Scientist: The target is a KilA-N DNA-binding domain-containing protein: MTTQVSVETLSTITYKQIPVITTELLAHLYGTEAICIRQNHHENKGRFIEEKHFFKLEGETLREFKHRVAFNYSVKIARNVRSLILWTERGAARHAKMLETDRA

The starting design is an 84-residue minibinder: SDDEEFDALVVLAKFFIQFARGSGNETLERLIRQLLEILRAARRGDVDAALAALSRVESSSDDPILQRLSERVRAFIERRRRRQ

How does it sit?

Colleague: Every structure and outcome here is computed, not measured. Binder helix 1 supplies most of the interface. Its V10, V11 and L12 cover a hydrophobic patch formed by target V7, L10, L25 and L29, while its F15 lies against target P19, V20, I21 and E89. Helix 2 makes a salt bridge to target E8, and helix 4 rests by target L29.

Scientist: Could the binder substitutions V10->R and R72->M weaken the interaction?

Colleague: Yes, they are predicted to. V10 touches target V7 and L10, whereas arginine finds no lasting partner, probably because its charge suits that patch poorly. M72 still meets target L29, but the pose shifts and the start of helix 1 loses contacts.

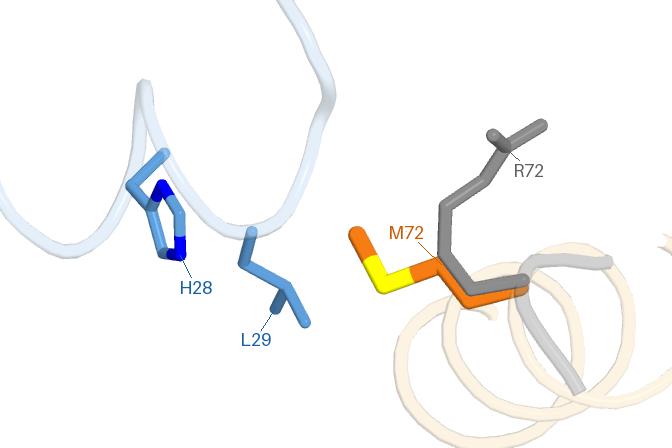
R72->M near target H28 and L29, with the old binder overlaid on the new pose, the old side chain gray, the new orange and target residues blue. Dashes in these pictures mark polar contacts in a single prediction; some don't hold up in repeat predictions, and the text doesn't count them.

Scientist: Claim: the design with Q18->H and E26->A binds about as well as the running best. True or false?

Colleague: False; it is predicted to bind worse. Histidine keeps glutamine's contact with target P19 but loses its hydrogen bond to target T12. That is the likelier cause, since binder position 26 stays off the interface.

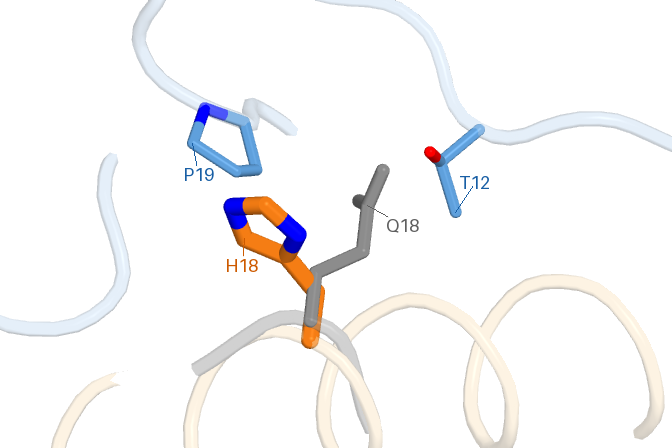
Q18->H beside target T12 and P19.

Scientist: Would you keep or drop E5->D with F19->S?

Colleague: Keep it; predicted binding improves, making this the running best. The shorter aspartate preserves the hydrogen bond to target H28. Serine, like phenylalanine, touches target E89, and a small polar group may suit that acid better. The contacts don't show which substitution helps.

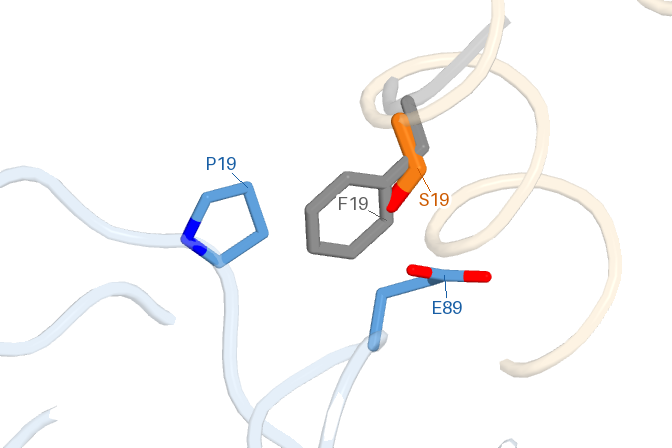
F19->S beside target P19 and E89.

Scientist: Could V11->E with L12->V weaken binding?

Colleague: Yes, it likely does. Position 11 keeps target L25 but trades target L10 and S74 for V75, while V12 adds target I21. The pose shifts, and binder F6, D7 and V10 lose contacts. A carboxylate against a leucine is a plausible cost.

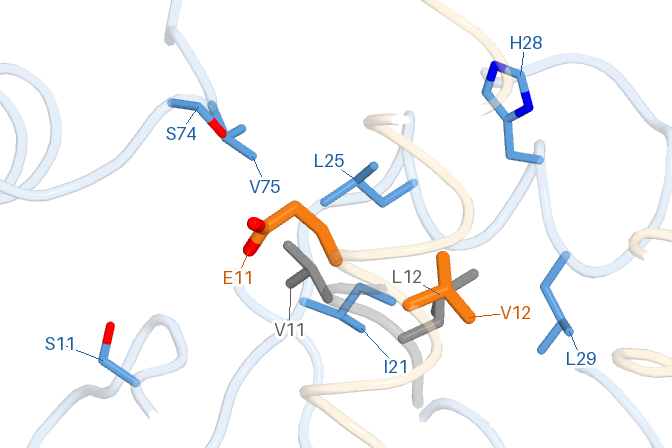
V11->E and L12->V among target I21, L25, L29, S74 and V75.

Scientist: True or false: F16->R with R43->Q leaves binding about level?

Colleague: False; the prediction is far worse, with no reliable placement of the binder. In the running best, F16 lies against target L29 and E89, and R43 touches target Q4. Losing the ring's hydrophobic cover may matter most, though the substitutions aren't separated.

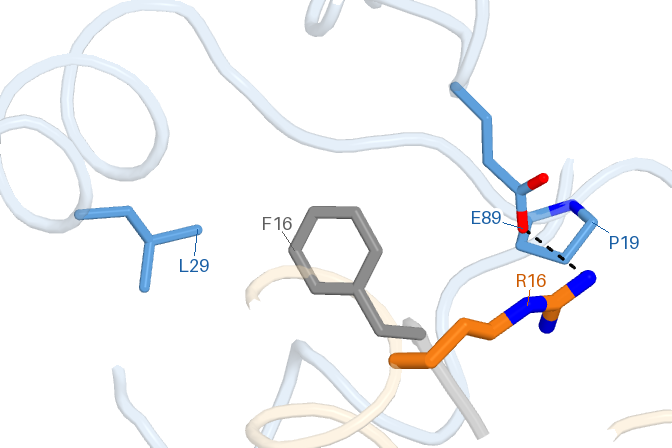
F16->R with target P19, L29 and E89.

Scientist: Keep or drop D5->R with D7->Q?

Colleague: Either way; predicted binding hardly moves, so the running best stays. Arginine gives up the hydrogen bond to target H28, while glutamine keeps target L10 and adds V5. The two effects may offset, or both may be small.

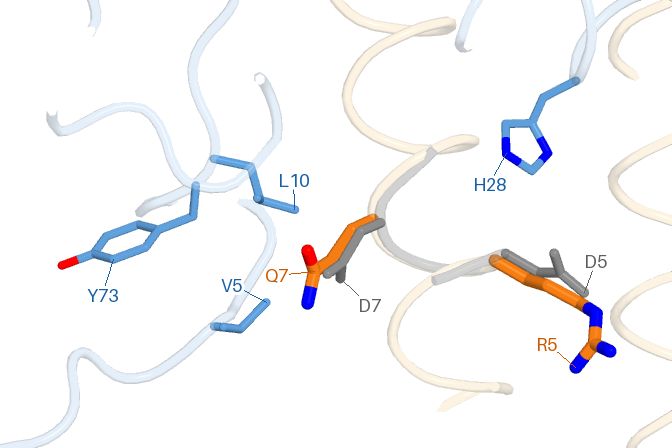
D5->R and D7->Q near target V5, L10 and H28.

Scientist: Might L12->V with F15->K weaken the interaction?

Colleague: Yes, severely in the prediction, which finds no convincing arrangement. L12 normally meets target L25 and L29, and F15 spans target P19, V20, I21, T88 and E89. An earlier design with V12 still docks, so I suspect the swap of a broad ring for a charged chain.

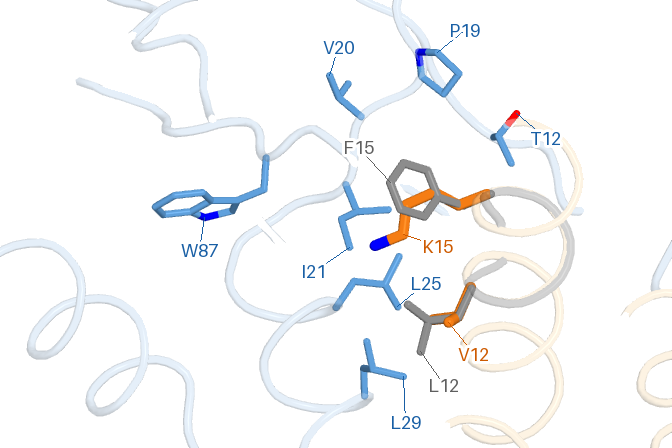
F15->K and L12->V overlaid on the earlier pose, near target P19, V20, I21, L25 and L29.

Scientist: Claim: D3->L with R72->H matches the running best.

Colleague: False; modelled binding is worse. Leucine cannot make aspartate's hydrogen bond to target Q4, and binder V11 loses target S74. Histidine stays against target L29 and adds a hydrogen bond to its backbone, apparently without compensating.

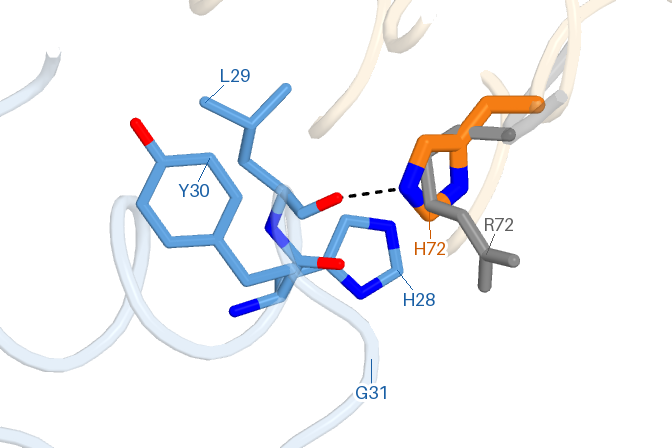
R72->H beside target H28, L29, Y30 and G31.

Scientist: Would you keep F15->I with R40->K?

Colleague: Drop it; it is predicted to be far worse, and its position is uncertain. Lysine keeps the charge of R40, which touches target V7, so position 15 is the likelier culprit. Isoleucine is hydrophobic, but may lack the flat reach needed around target P19 and I21.

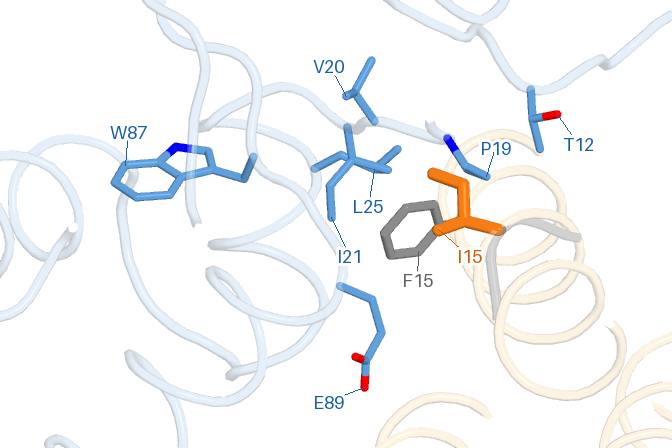
F15->I overlaid on the earlier pose, near target P19, V20, I21 and E89.

Scientist: Could L12->I with I77->V weaken binding?

Colleague: Unlikely; it should strengthen it, and this becomes the running best. Isoleucine keeps leucine's contacts with target L25 and L29 and adds I21 and H28, while binder F16 gains target A92. That suggests a snugger fit, although position 77, off the interface, could contribute indirectly.

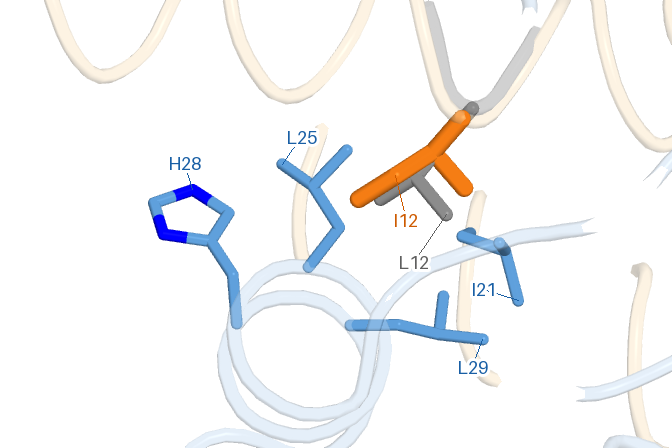
L12->I among target I21, L25, H28 and L29.

Scientist: True or false: K14->H with S19->E binds about equally?

Colleague: False; expect far worse binding. Lysine hydrogen-bonds to the backbone of target V7 and L10, whereas histidine only touches target T12. Replacing serine with glutamate also puts a negative charge beside target E89. Both the lost anchor and the repulsion could hurt.

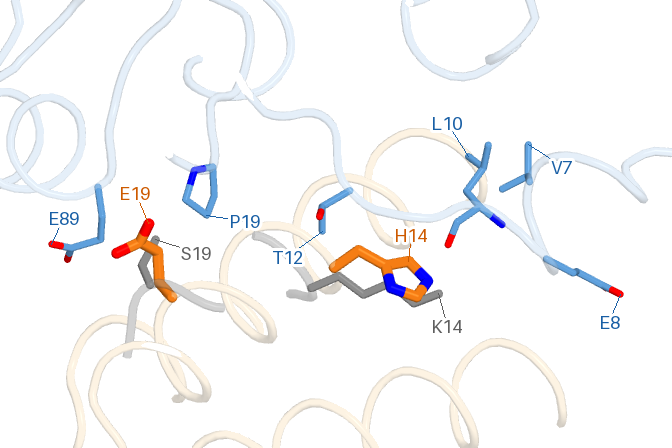
K14->H and S19->E near target V7, L10, T12 and E89.

Scientist: Keep or drop V11->L with F16->H?

Colleague: Drop it; predicted binding suffers. Position 11 keeps target L25 but exchanges target L10 for V7 and S74. Where phenylalanine covers target L29, E89 and A92, the smaller, more polar histidine only grazes L29. Binder Q18 also loses its hydrogen bond to target T12.

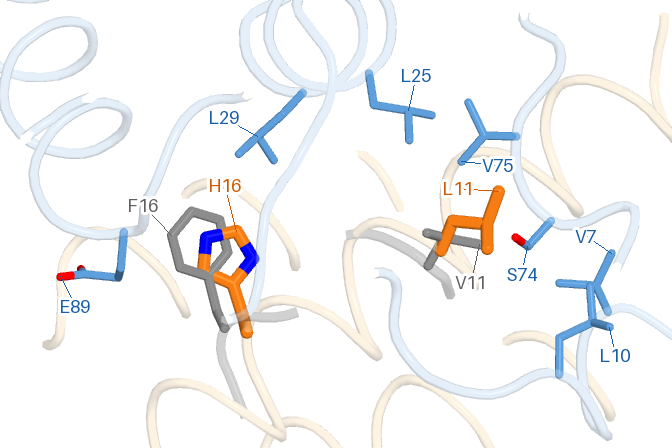
V11->L and F16->H near target V7, L10, L25, L29 and E89.

Scientist: Could D7->F with R72->Y loosen the interaction?

Colleague: Yes, the model has it far weaker. Phenylalanine loses aspartate's contact with target L10. Tyrosine leaves target L29 for S6 and H28, hydrogen-bonding to the latter. The pose shifts and binder D5 loses its own bond to that histidine, so the new ring may favor a poorer arrangement.

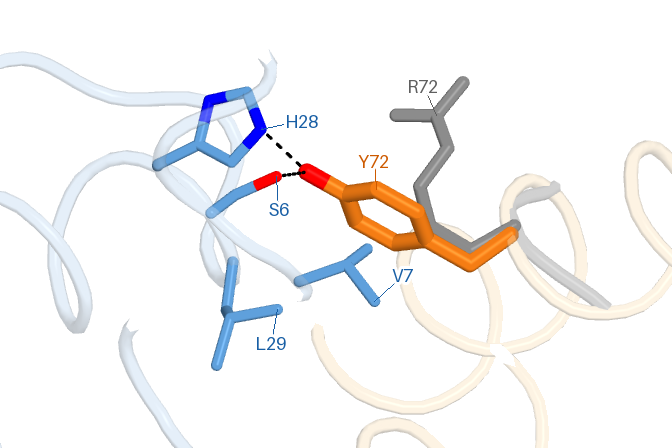
R72->Y near target S6, V7, H28 and L29, with the old binder overlaid on the new pose.

Scientist: Claim: F15->V with S19->N is on a par with the running best.

Colleague: False; it is predicted to be far worse, without a trustworthy binding mode. Valine is probably too small for the surface F15 covers around target P19, V20 and I21. Replacing the serine beside target E89 may add to the loss.

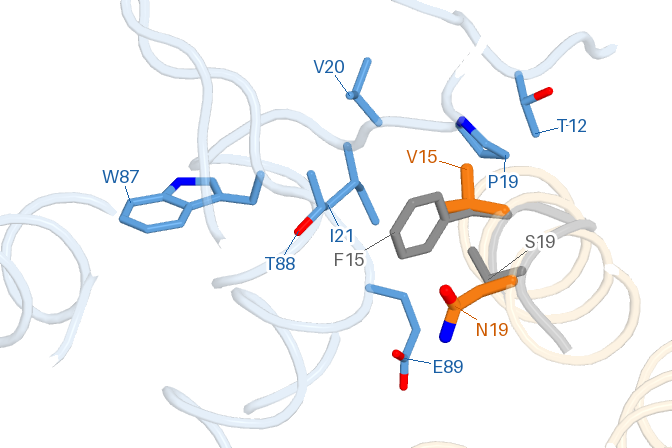
F15->V and S19->N overlaid on the earlier pose, near target P19, V20, I21 and E89.

Scientist: Would you keep D7->N with A8->P?

Colleague: Drop it; computed binding falls sharply. Proline touches target H28 as alanine does, but it lacks the backbone NH a helix uses and may distort helix 1. Consistent with that, position 7 loses target L10, and binder D5 and F6 lose their contacts too.

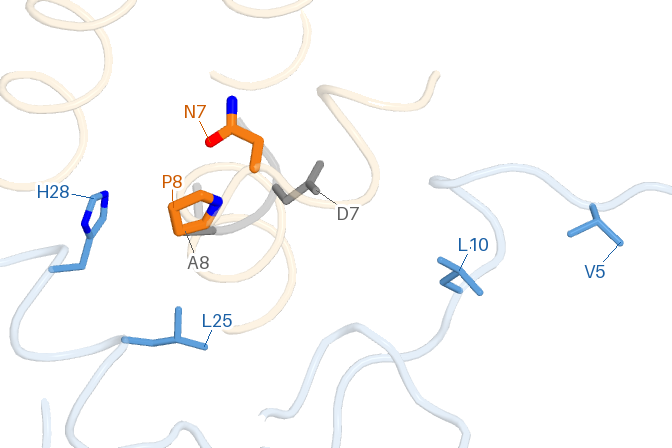
A8->P and D7->N near target V5, L10, L25 and H28.

Scientist: Could D7->N with R68->Q weaken binding?

Colleague: Unlikely; it should improve, giving a new running best. Glutamine keeps arginine's contacts with target L29 and Y30, adds a hydrogen bond to the L29 backbone, and removes a positive charge near target R103. That relief may explain the gain, though it isn't isolated. Asparagine retains target L10 here, which points to proline as the previous design's problem.

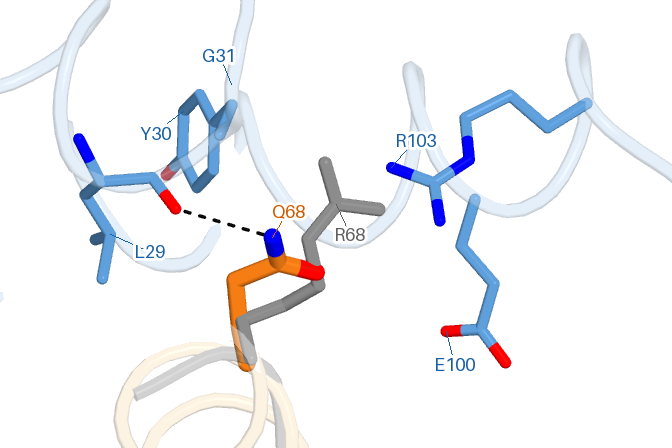
R68->Q near target L29, Y30 and R103.

Scientist: True or false: D5->R with N7->Y binds about equally?

Colleague: False; the prediction is far worse. Arginine loses the hydrogen bond to target H28 and only brushes it, while tyrosine keeps target L10 and adds V5. R5 is tolerated alongside Q7 in an earlier design, so tyrosine's bulk or the combination may be responsible. Contacts alone don't explain so large a drop.

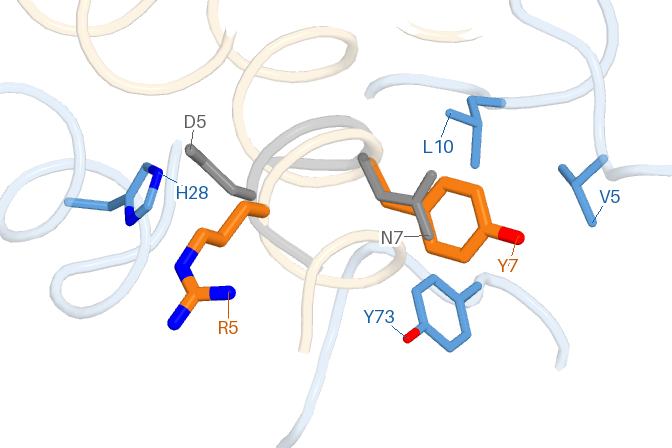
N7->Y and D5->R near target V5, L10 and H28.

Scientist: Keep or drop D3->E with D46->E?

Colleague: Either way; predicted binding is about the same, so the running best stays. The longer acid at position 3 preserves the hydrogen bond to target Q4, and position 46, in a binder loop, remains off the interface.

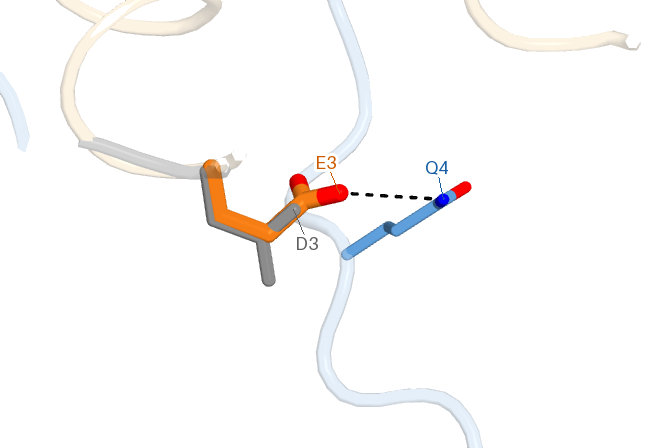
D3->E beside target Q4.

Scientist: Which design is best overall?

Colleague: The one carrying E5->D, D7->N, L12->I, F19->S, R68->Q and I77->V. Its interface is modelled confidently, and it is predicted to bind far better than the start.

Its sequence is: SDDEDFNALVVIAKFFIQSARGSGNETLERLIRQLLEILRAARRGDVDAALAALSRVESSSDDPILQQLSERVRAFVERRRRRQ

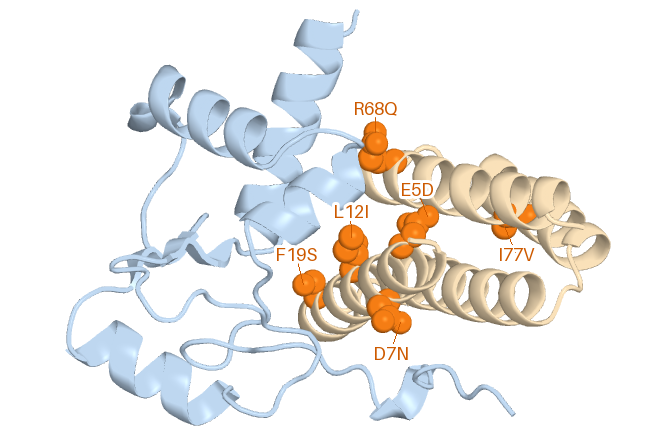
The final complex, with the target pale blue, the binder pale orange and side chains that differ from the start as orange spheres.

Scientist: So what does this target want from a binder?

Colleague: The predictions favor an unbroken helix 1 with a hydrophobic face. Binder V10, V11 and I12 cover target V7, L10, L25 and L29. Binder F15 spans target P19 to I21, and F16 bridges target L29 and A92. Every design replacing either phenylalanine fares worse, though always with a second substitution.

Around that core, they favor hydrogen bonds from binder K14 to the target backbone, Q18 to target T12, and an acid at position 3 to target Q4. They also favor small, uncharged S19 beside target E89, and neutral Q68 near target R103.

They argue against charges on the hydrophobic face, like charges near target E89 or R103, proline at binder position 8, and aromatic rings at binder positions 7 and 72.